# Nanobody variants against CDP-alcohol phosphatidyltransferase

The target is CDP-alcohol phosphatidyltransferase from Eggerthellales, possibly a single domain of it.

Target sequence: MGRQSDEALKLADIDELIHYLMQNHSAYMQWSEVTYYLTDANDIYWRAQNTNELNEKGHFVDCSELIASIREFVDLPFMEGNRSIRDVFDEATFYASVKIDGQGTPVPVI

Starting nanobody, numbered sequentially along the chain: DVQLQESGGGLVQAGGSLRLSCAASGSIDSLVKMGWWRQAPGKEREFVARINFRGSIKLADSVKGRFTISIDSAENTLALQMNRLKPEDTAVYYCFAVKSGQYWGQGTQVTVSS

Here is the predicted structure of the unmutated complex.
């Protein structure tokens, strides 16, 4: 697990987010002053984690159920007001997950 | 960094119109999206409208048919035309933009009286 990139992702619509997640396996979504970590689990399930909550080991806490279909995942209503990623897409800001390499340069987490 | 400055807020009677403007310090063409949020007293900030880097527009259901969002590229400004205003539109209206992160203006008060 990396950290949030400095630059926001240029995603025009929900289909571009789906494509991005399928290729990159994770992204950060900032909405309503909460930053969520959207990620797969072992290439099998998708989930959202609230980055404002850490467990005892410093890992983000799940705030959605696990779901295998990315298309069902973006329609999963796990946020306040029974809102899904699709519902908030136009209100949210997305960022890549990056790690710092041995040269101190941010690179994608793969 | 992007600096945003709103103008055009004020007091208006129900059924009236108001036009908000937002001046941006950098080229609007470089932004991922730009738009408007609002916050009424005692309520959470709520989405109003945005235009993205491909020119696609989204409006909240509560304002569709009444509000229009547009960009003036020559003036490097974002506008929100608000028609048929209702008391429930009373709020502070914030311009926002996304580039390296989220950037917000200071807000402009809109008050709609009965």

Every structure here, and every gain or loss in binding, is a computational estimate rather than a measurement.

## Variant 1: R54N + S100R

In what direction, if any, would R54N + S100R move binding to the target?

Prediction: Downward, relative to the starting design, our first incumbent (the best design so far).

The binder's R54, in CDR2, lies against target A12 and forms a salt bridge with E16, which neutral asparagine cannot do. In CDR3, S100 only grazes target D6, E7, A8 and Y95. The variant has no reliable pose, and either swap could be responsible. Neither is kept.

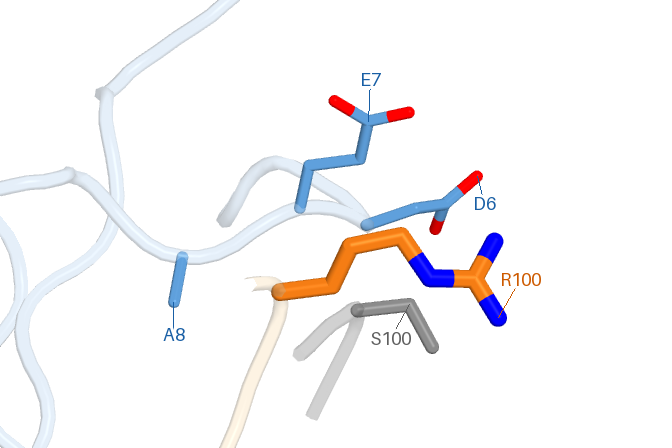
S100R beside target D6, E7 and A8, with the old side chain in gray, the new one in orange and target residues in blue. Dashes in these pictures mark polar contacts in a single prediction; a bond that most other predictions lack is treated as absent in the text.

## Variant 2: F53N

What happens to binding in the F53N variant?

Prediction: It likely goes down.

The binder's F53, in CDR2, rests on K10 and A12 in a target loop. With asparagine, the complex cannot be modelled with confidence. A small polar amide is probably a poor substitute for a ring that can cover alanine and the hydrocarbon stem of lysine. The incumbent stays.

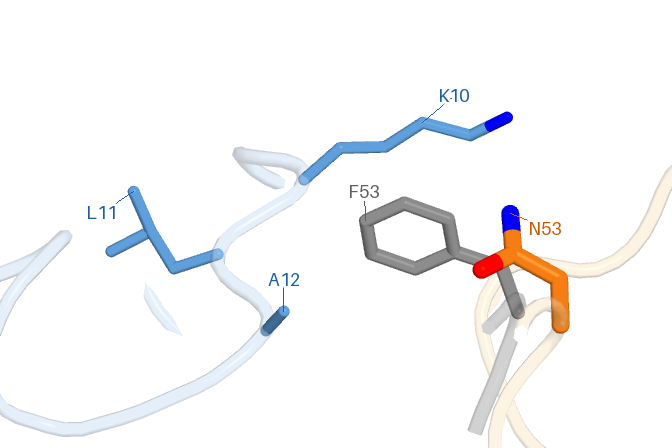
F53N near target K10, L11 and A12, with the variant laid onto the incumbent's pose.

## Variant 3: K33R

Does K33R make the binder stick better to the target?

Prediction: Yes, modelled binding improves.

In CDR1, K33 hydrogen-bonds to the backbone of target F89, D90 and A92. Arginine retains the D90 and A92 bonds and also packs against D90. Its broad, flat guanidinium group may suit this cluster of backbone carbonyls better than lysine's single amino group.

Other contacts shift too. Binder K58 trades packing on target D90 for a salt bridge, and binder Q102 gains hydrogen bonds to the backbone of target Q30 and E91. Binder F47 leaves target E91, and binder K99 loses its backbone bond to target A8. K33R is carried forward in the new incumbent.

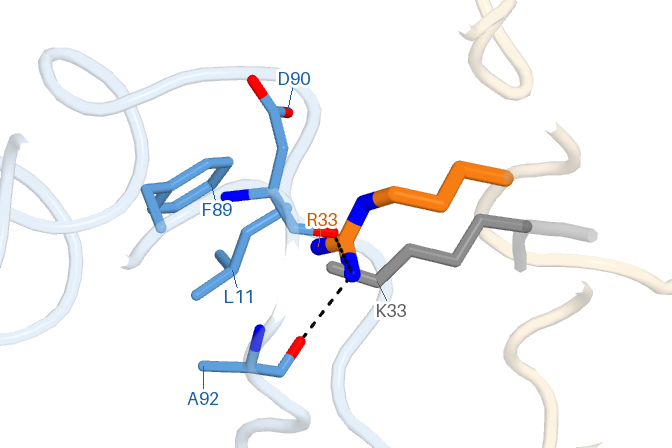
K33R with target L11, F89, D90 and A92.

## Variant 4: F53R

In what direction, if any, would F53R move binding?

Prediction: Sharply downward.

In the incumbent, binder F53 covers target K10, L11 and A12. Arginine leaves the binding pose uncertain. It has ample length, but it replaces a nonpolar ring with a positive charge near the target's K10, which may make it a poor match. F53 stays.

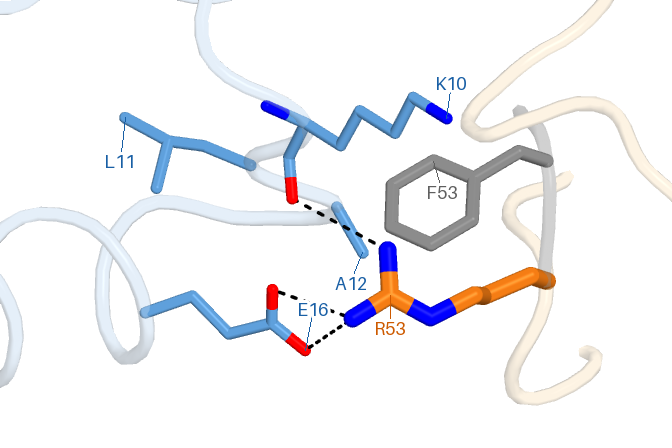
F53R with target K10, L11, A12 and E16.

## Variant 5: S100Y

What happens to binding in the S100Y variant?

Prediction: It likely falls a long way.

Binder S100 only brushes target D6, A8 and Y95, and the tyrosine variant yields no dependable pose. Such faint contacts do not explain the loss, though a large ring may crowd the target loop. A lightly used position does not necessarily have room to spare. The swap is dropped.

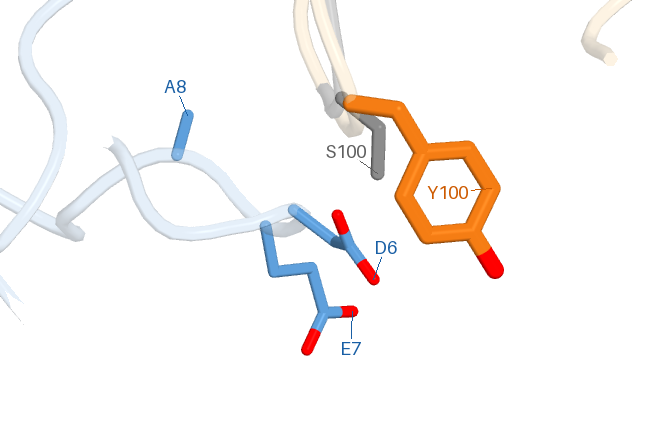
S100Y beside target D6, E7 and A8.

## Variant 6: R50K

Does R50K strengthen the binder's hold on the target?

Prediction: No, it is expected to weaken it greatly.

The binder's R50, in CDR2, both packs against target D90 and forms a salt bridge with it. Lysine preserves the charge, yet no convincing pose emerges. This suggests that arginine's reach and its flat, hydrogen-bonding tip matter as well as its charge. R50 stays.

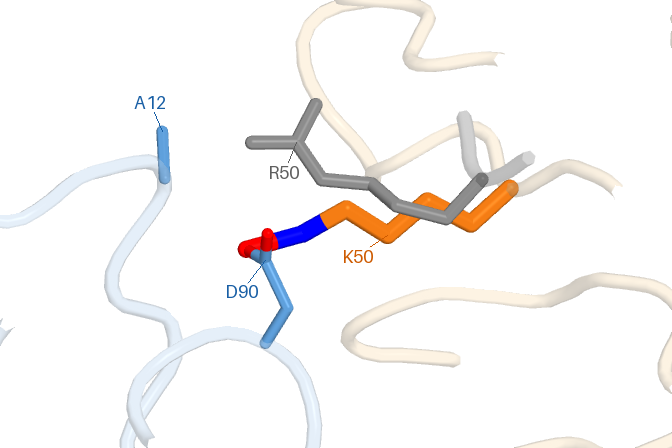
R50K with target A12 and D90.

## Variant 7: N52P + G101E

Which way, if at all, would N52P + G101E move binding?

Prediction: Steeply downward.

Binder N52, in CDR2, sits against target A12 and hydrogen-bonds to its backbone. Binder G101, in CDR3, makes only glancing contact with the target strand bearing T93 and Y95. The variant cannot be placed confidently. Proline removes a hydrogen-bonding side chain and constrains the loop, while glutamate adds bulk and charge. Either could do harm, and both are discarded.

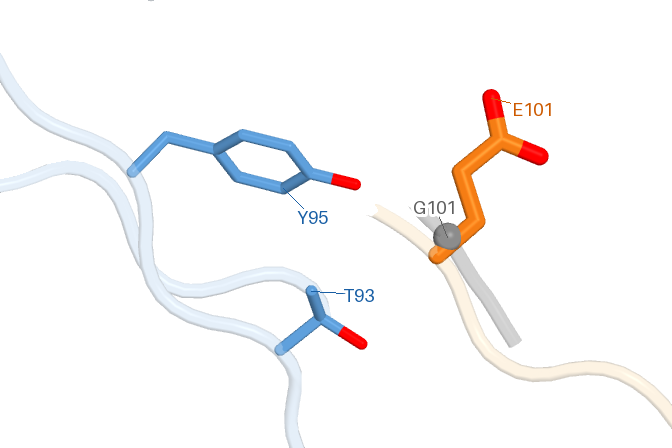
G101E near target T93 and Y95, with the variant overlaid on the incumbent's pose.

## Variant 8: K58H

What happens to binding with K58H?

Prediction: It likely decreases.

Binder K58, in CDR2, forms a salt bridge with target D90. Histidine still reaches D90, but through a hydrogen bond, and binder Q102 loses its bond to the backbone of target Q30. Histidine is mostly uncharged at neutral pH, so the weaker electrostatic attraction is a plausible cause. The incumbent keeps its lysine.

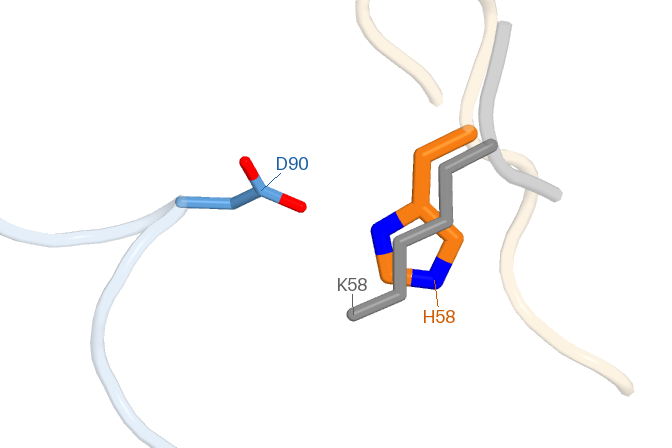
K58H beside target D90.

## Variant 9: R33L

Does R33L help the binder stick to the target?

Prediction: No, computed binding is far worse.

Binder R33 hydrogen-bonds to the backbone of target D90 and A92 and packs against D90. With leucine there is no trustworthy pose. Its side chain cannot donate hydrogen bonds, so it probably leaves those backbone carbonyls without a partner. R33 is retained.

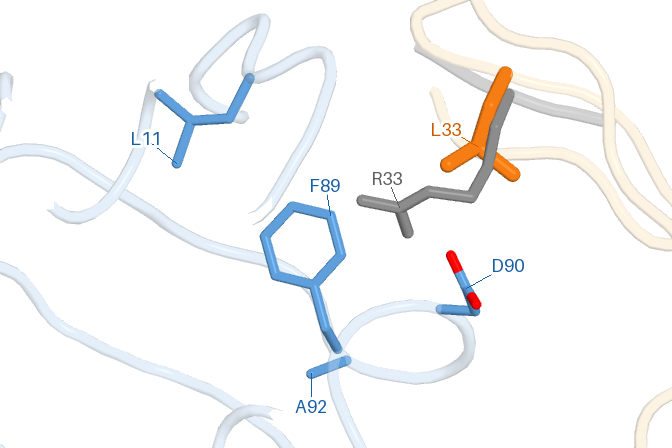
R33L with target L11, F89, D90 and A92.

## Variant 10: S30R + N52G

In what direction, if any, would S30R + N52G move binding?

Prediction: Strongly downward.

Binder S30, in CDR1, hardly meets target K10, while binder N52 supplies packing and a hydrogen bond at target A12. The variant's pose is unresolved. Arginine could bring like charges together near K10, and glycine removes the side chain that holds A12, but the two effects cannot be separated. Neither swap is kept.

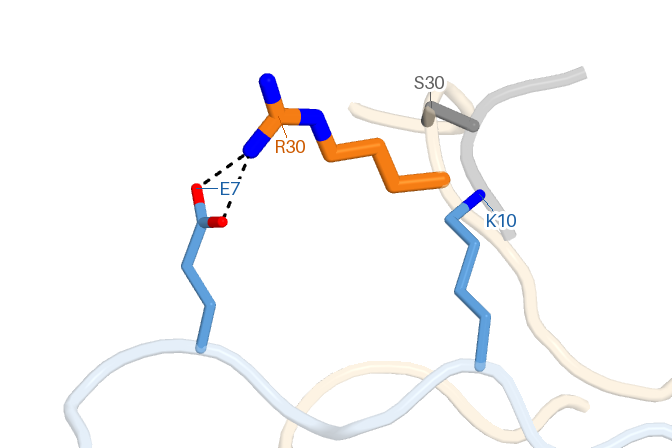
S30R near target E7 and K10.

## Variant 11: V32I

What happens to binding in the V32I variant?

Prediction: It likely rises substantially.

Binder V32, in CDR1, packs against target K10. Isoleucine preserves that contact and also reaches target A8. Elsewhere, the backbone of binder G101 gains a hydrogen bond to target Y95. Isoleucine keeps valine's branched, nonpolar character while adding a carbon, which probably gives a snugger fit against the target loop. V32I joins K33R in the new incumbent.

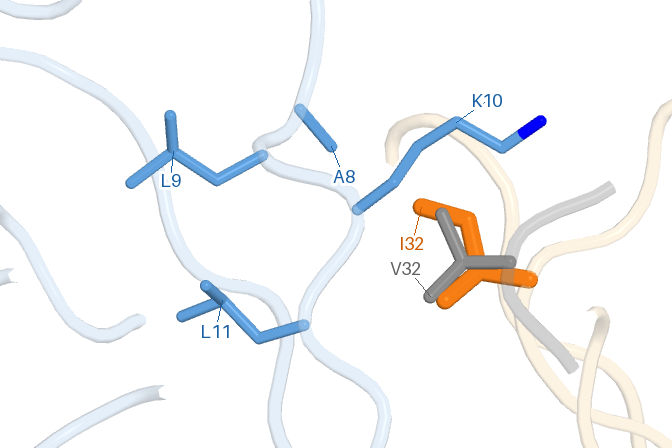
V32I with target A8, L9, K10 and L11.

## Variant 12: F53E

Does F53E make the binder stick better?

Prediction: No, modelled binding is much poorer.

Binder F53 lies across target K10, L11 and A12. Glutamate could in principle pair with K10, but the variant has no credible pose. Neutral polar, positive and negative replacements all fare worse here, which points to nonpolar packing as the ring's contribution. The incumbent stands.

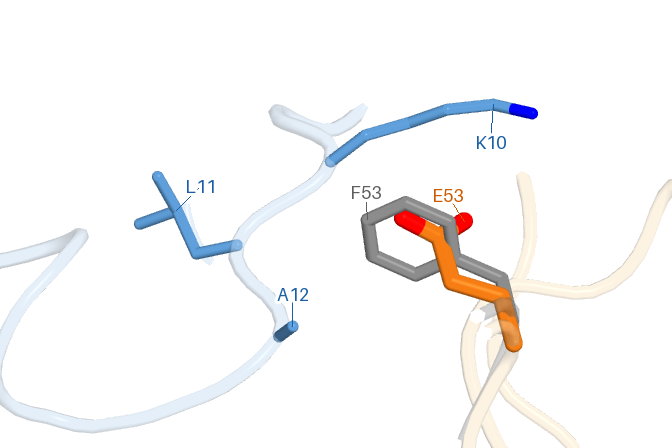
F53E beside target K10, L11 and A12.

## Variant 13: M34I + S100N

In what direction, if any, would M34I + S100N move binding?

Prediction: Upward.

Binder position 34, in CDR1, makes no lasting target contact as either methionine or isoleucine. At binder position 100, serine only skims target D6, E7, A8 and Y95, whereas asparagine hydrogen-bonds to E7 and to the backbone of A8. A compact amide may engage this loop where tyrosine is too bulky.

The new bonds offer an explanation, but M34I could help indirectly by shaping the binder, so the credit belongs to the pair. Both swaps enter the incumbent.

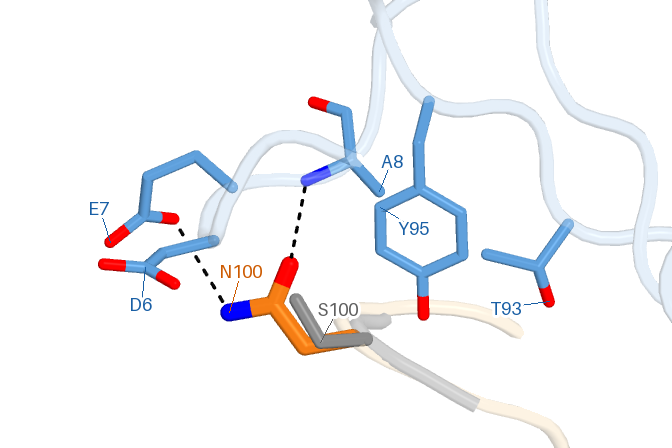
S100N with target D6, E7, A8, T93 and Y95.

## Variant 14: I32Q

What happens to binding when the incumbent takes on I32Q?

Prediction: It likely declines.

In this incumbent, binder I32 packs against target K10. Glutamine does so too and adds hydrogen bonds to the backbone of target L9 and L11, while binder R33 loses its bond to the backbone of target F89. The added bonds may not repay the cost of stripping water from a flexible polar side chain, or of disturbing its neighbour. I32 stays.

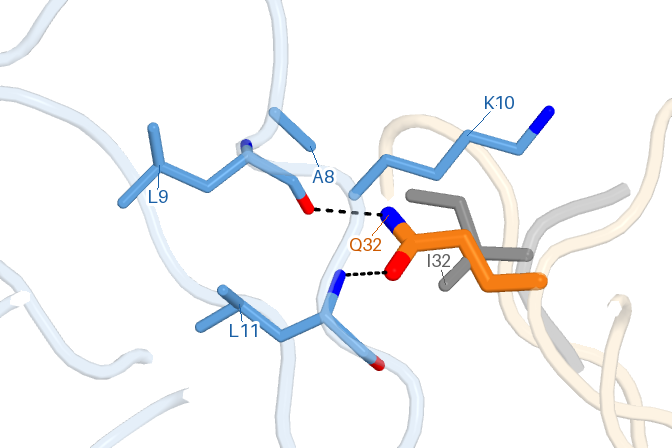
I32Q with target A8, L9, K10 and L11.

## Variant 15: R33W

Does R33W tighten the binder's grip on the target?

Prediction: No, it is expected to loosen it considerably.

Binder R33 now bonds to the backbone of target L11, F89, D90 and A92 and packs against D90, linking separate stretches of the target. Tryptophan gives no well-defined pose. Its rigid ring is unlikely to reproduce that network. As with leucine, nonpolar bulk seems no substitute for a flexible, charged hydrogen-bond donor. The swap is dropped.

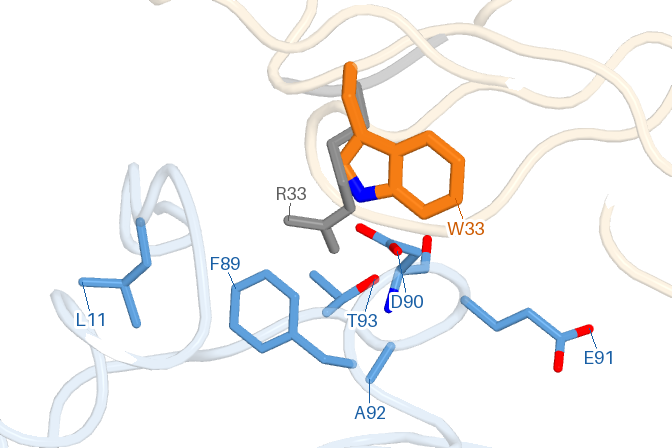
R33W near target L11, F89, D90, E91, A92 and T93, with the variant placed on the incumbent's pose.

## Variant 16: R50H + G101Y

Which way, if at all, would R50H + G101Y move binding?

Prediction: Far downward.

Histidine at binder position 50 still packs against target D90 but lacks arginine's salt bridge. Tyrosine at binder position 101 reaches target P108 but gives up glycine's backbone bond to target Y95.

Binder N100 picks up a backbone bond to Y95 while losing its bond to target A8. Binder Q102 gains a hydrogen bond to target Q30, and framework residue W37 comes away from target D90. The missing salt bridge fits the R50K result, although G101Y may share the blame. Neither swap is kept.

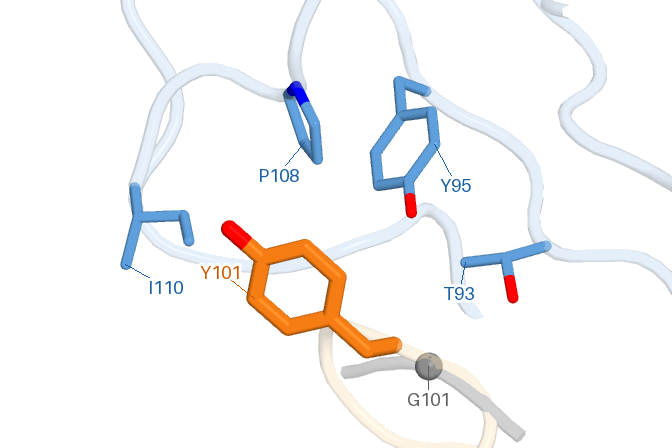
G101Y with target T93, Y95, P108 and I110.

## Variant 17: R54G + G101T

What happens to binding in the R54G + G101T variant?

Prediction: It likely drops sharply.

Glycine at binder position 54 has no stable contact, forfeiting arginine's packing on target A12 and its salt bridge with E16. Threonine at binder position 101 loses the backbone bond to target Y95 and only grazes Q30, T93 and Y95.

Binder R33 gains a salt bridge with target D90 but loses its bond to the F89 backbone. Binder N100 again exchanges its bond to target A8 for one to Y95. These gains apparently fail to offset the losses, and neither swap can be singled out. The incumbent stays.

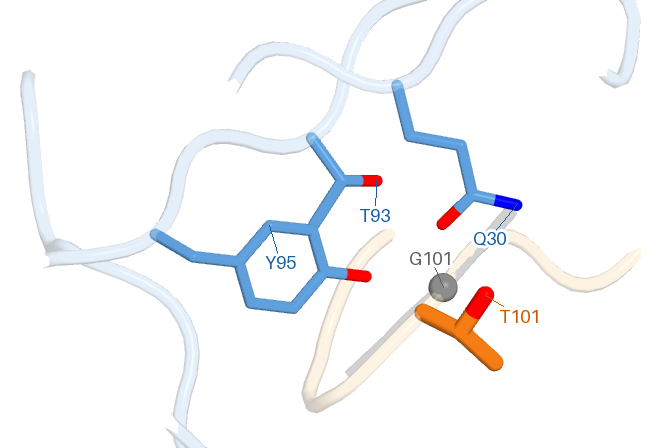
G101T with target Q30, T93 and Y95.

## The final design

The best design overall is variant 13, carrying V32I + K33R + M34I + S100N. It is predicted to bind far better than the starting nanobody, and its interface is modelled with confidence.

Final sequence: DVQLQESGGGLVQAGGSLRLSCAASGSIDSLIRIGWWRQAPGKEREFVARINFRGSIKLADSVKGRFTISIDSAENTLALQMNRLKPEDTAVYYCFAVKNGQYWGQGTQVTVSS

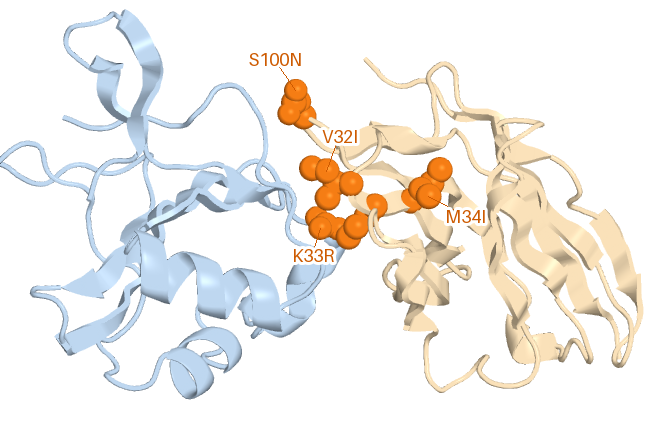
The whole final complex, with the target in pale blue, the binder in pale orange and the side chains that differ from the start as orange spheres.

## What this target wants from a binder

Around target D90, the predictions favor long, positively charged side chains. Binder R33 bonds to the surrounding backbone, while R50 and K58 form salt bridges with D90 itself. Arginine does better than lysine at both 33 and 50. Binder W37 and F96 add aromatic packing at target E91, and binder E44 pairs with target R83, though these positions are untested.

Along the target loop from E7 to A12, the predictions favor nonpolar packing from binder I32 and F53, flanked by compact amides at N52 and N100. Binder R54 extends the contact to target E16. On the target's strands, binder V98 and Q102 meet T93, Q102 also bonds to Q30, and the backbone of G101 bonds to Y95. The case for N52, R54, N100 and G101, like that for I34, rests on paired swaps and is less certain.

The predictions argue against polar or charged replacements for binder F53, glutamine at 32, hydrophobic residues at 33, histidine at 58 and tyrosine at 100. The changes they favor are modest ones that refine the fit while preserving the charged contacts around target D90.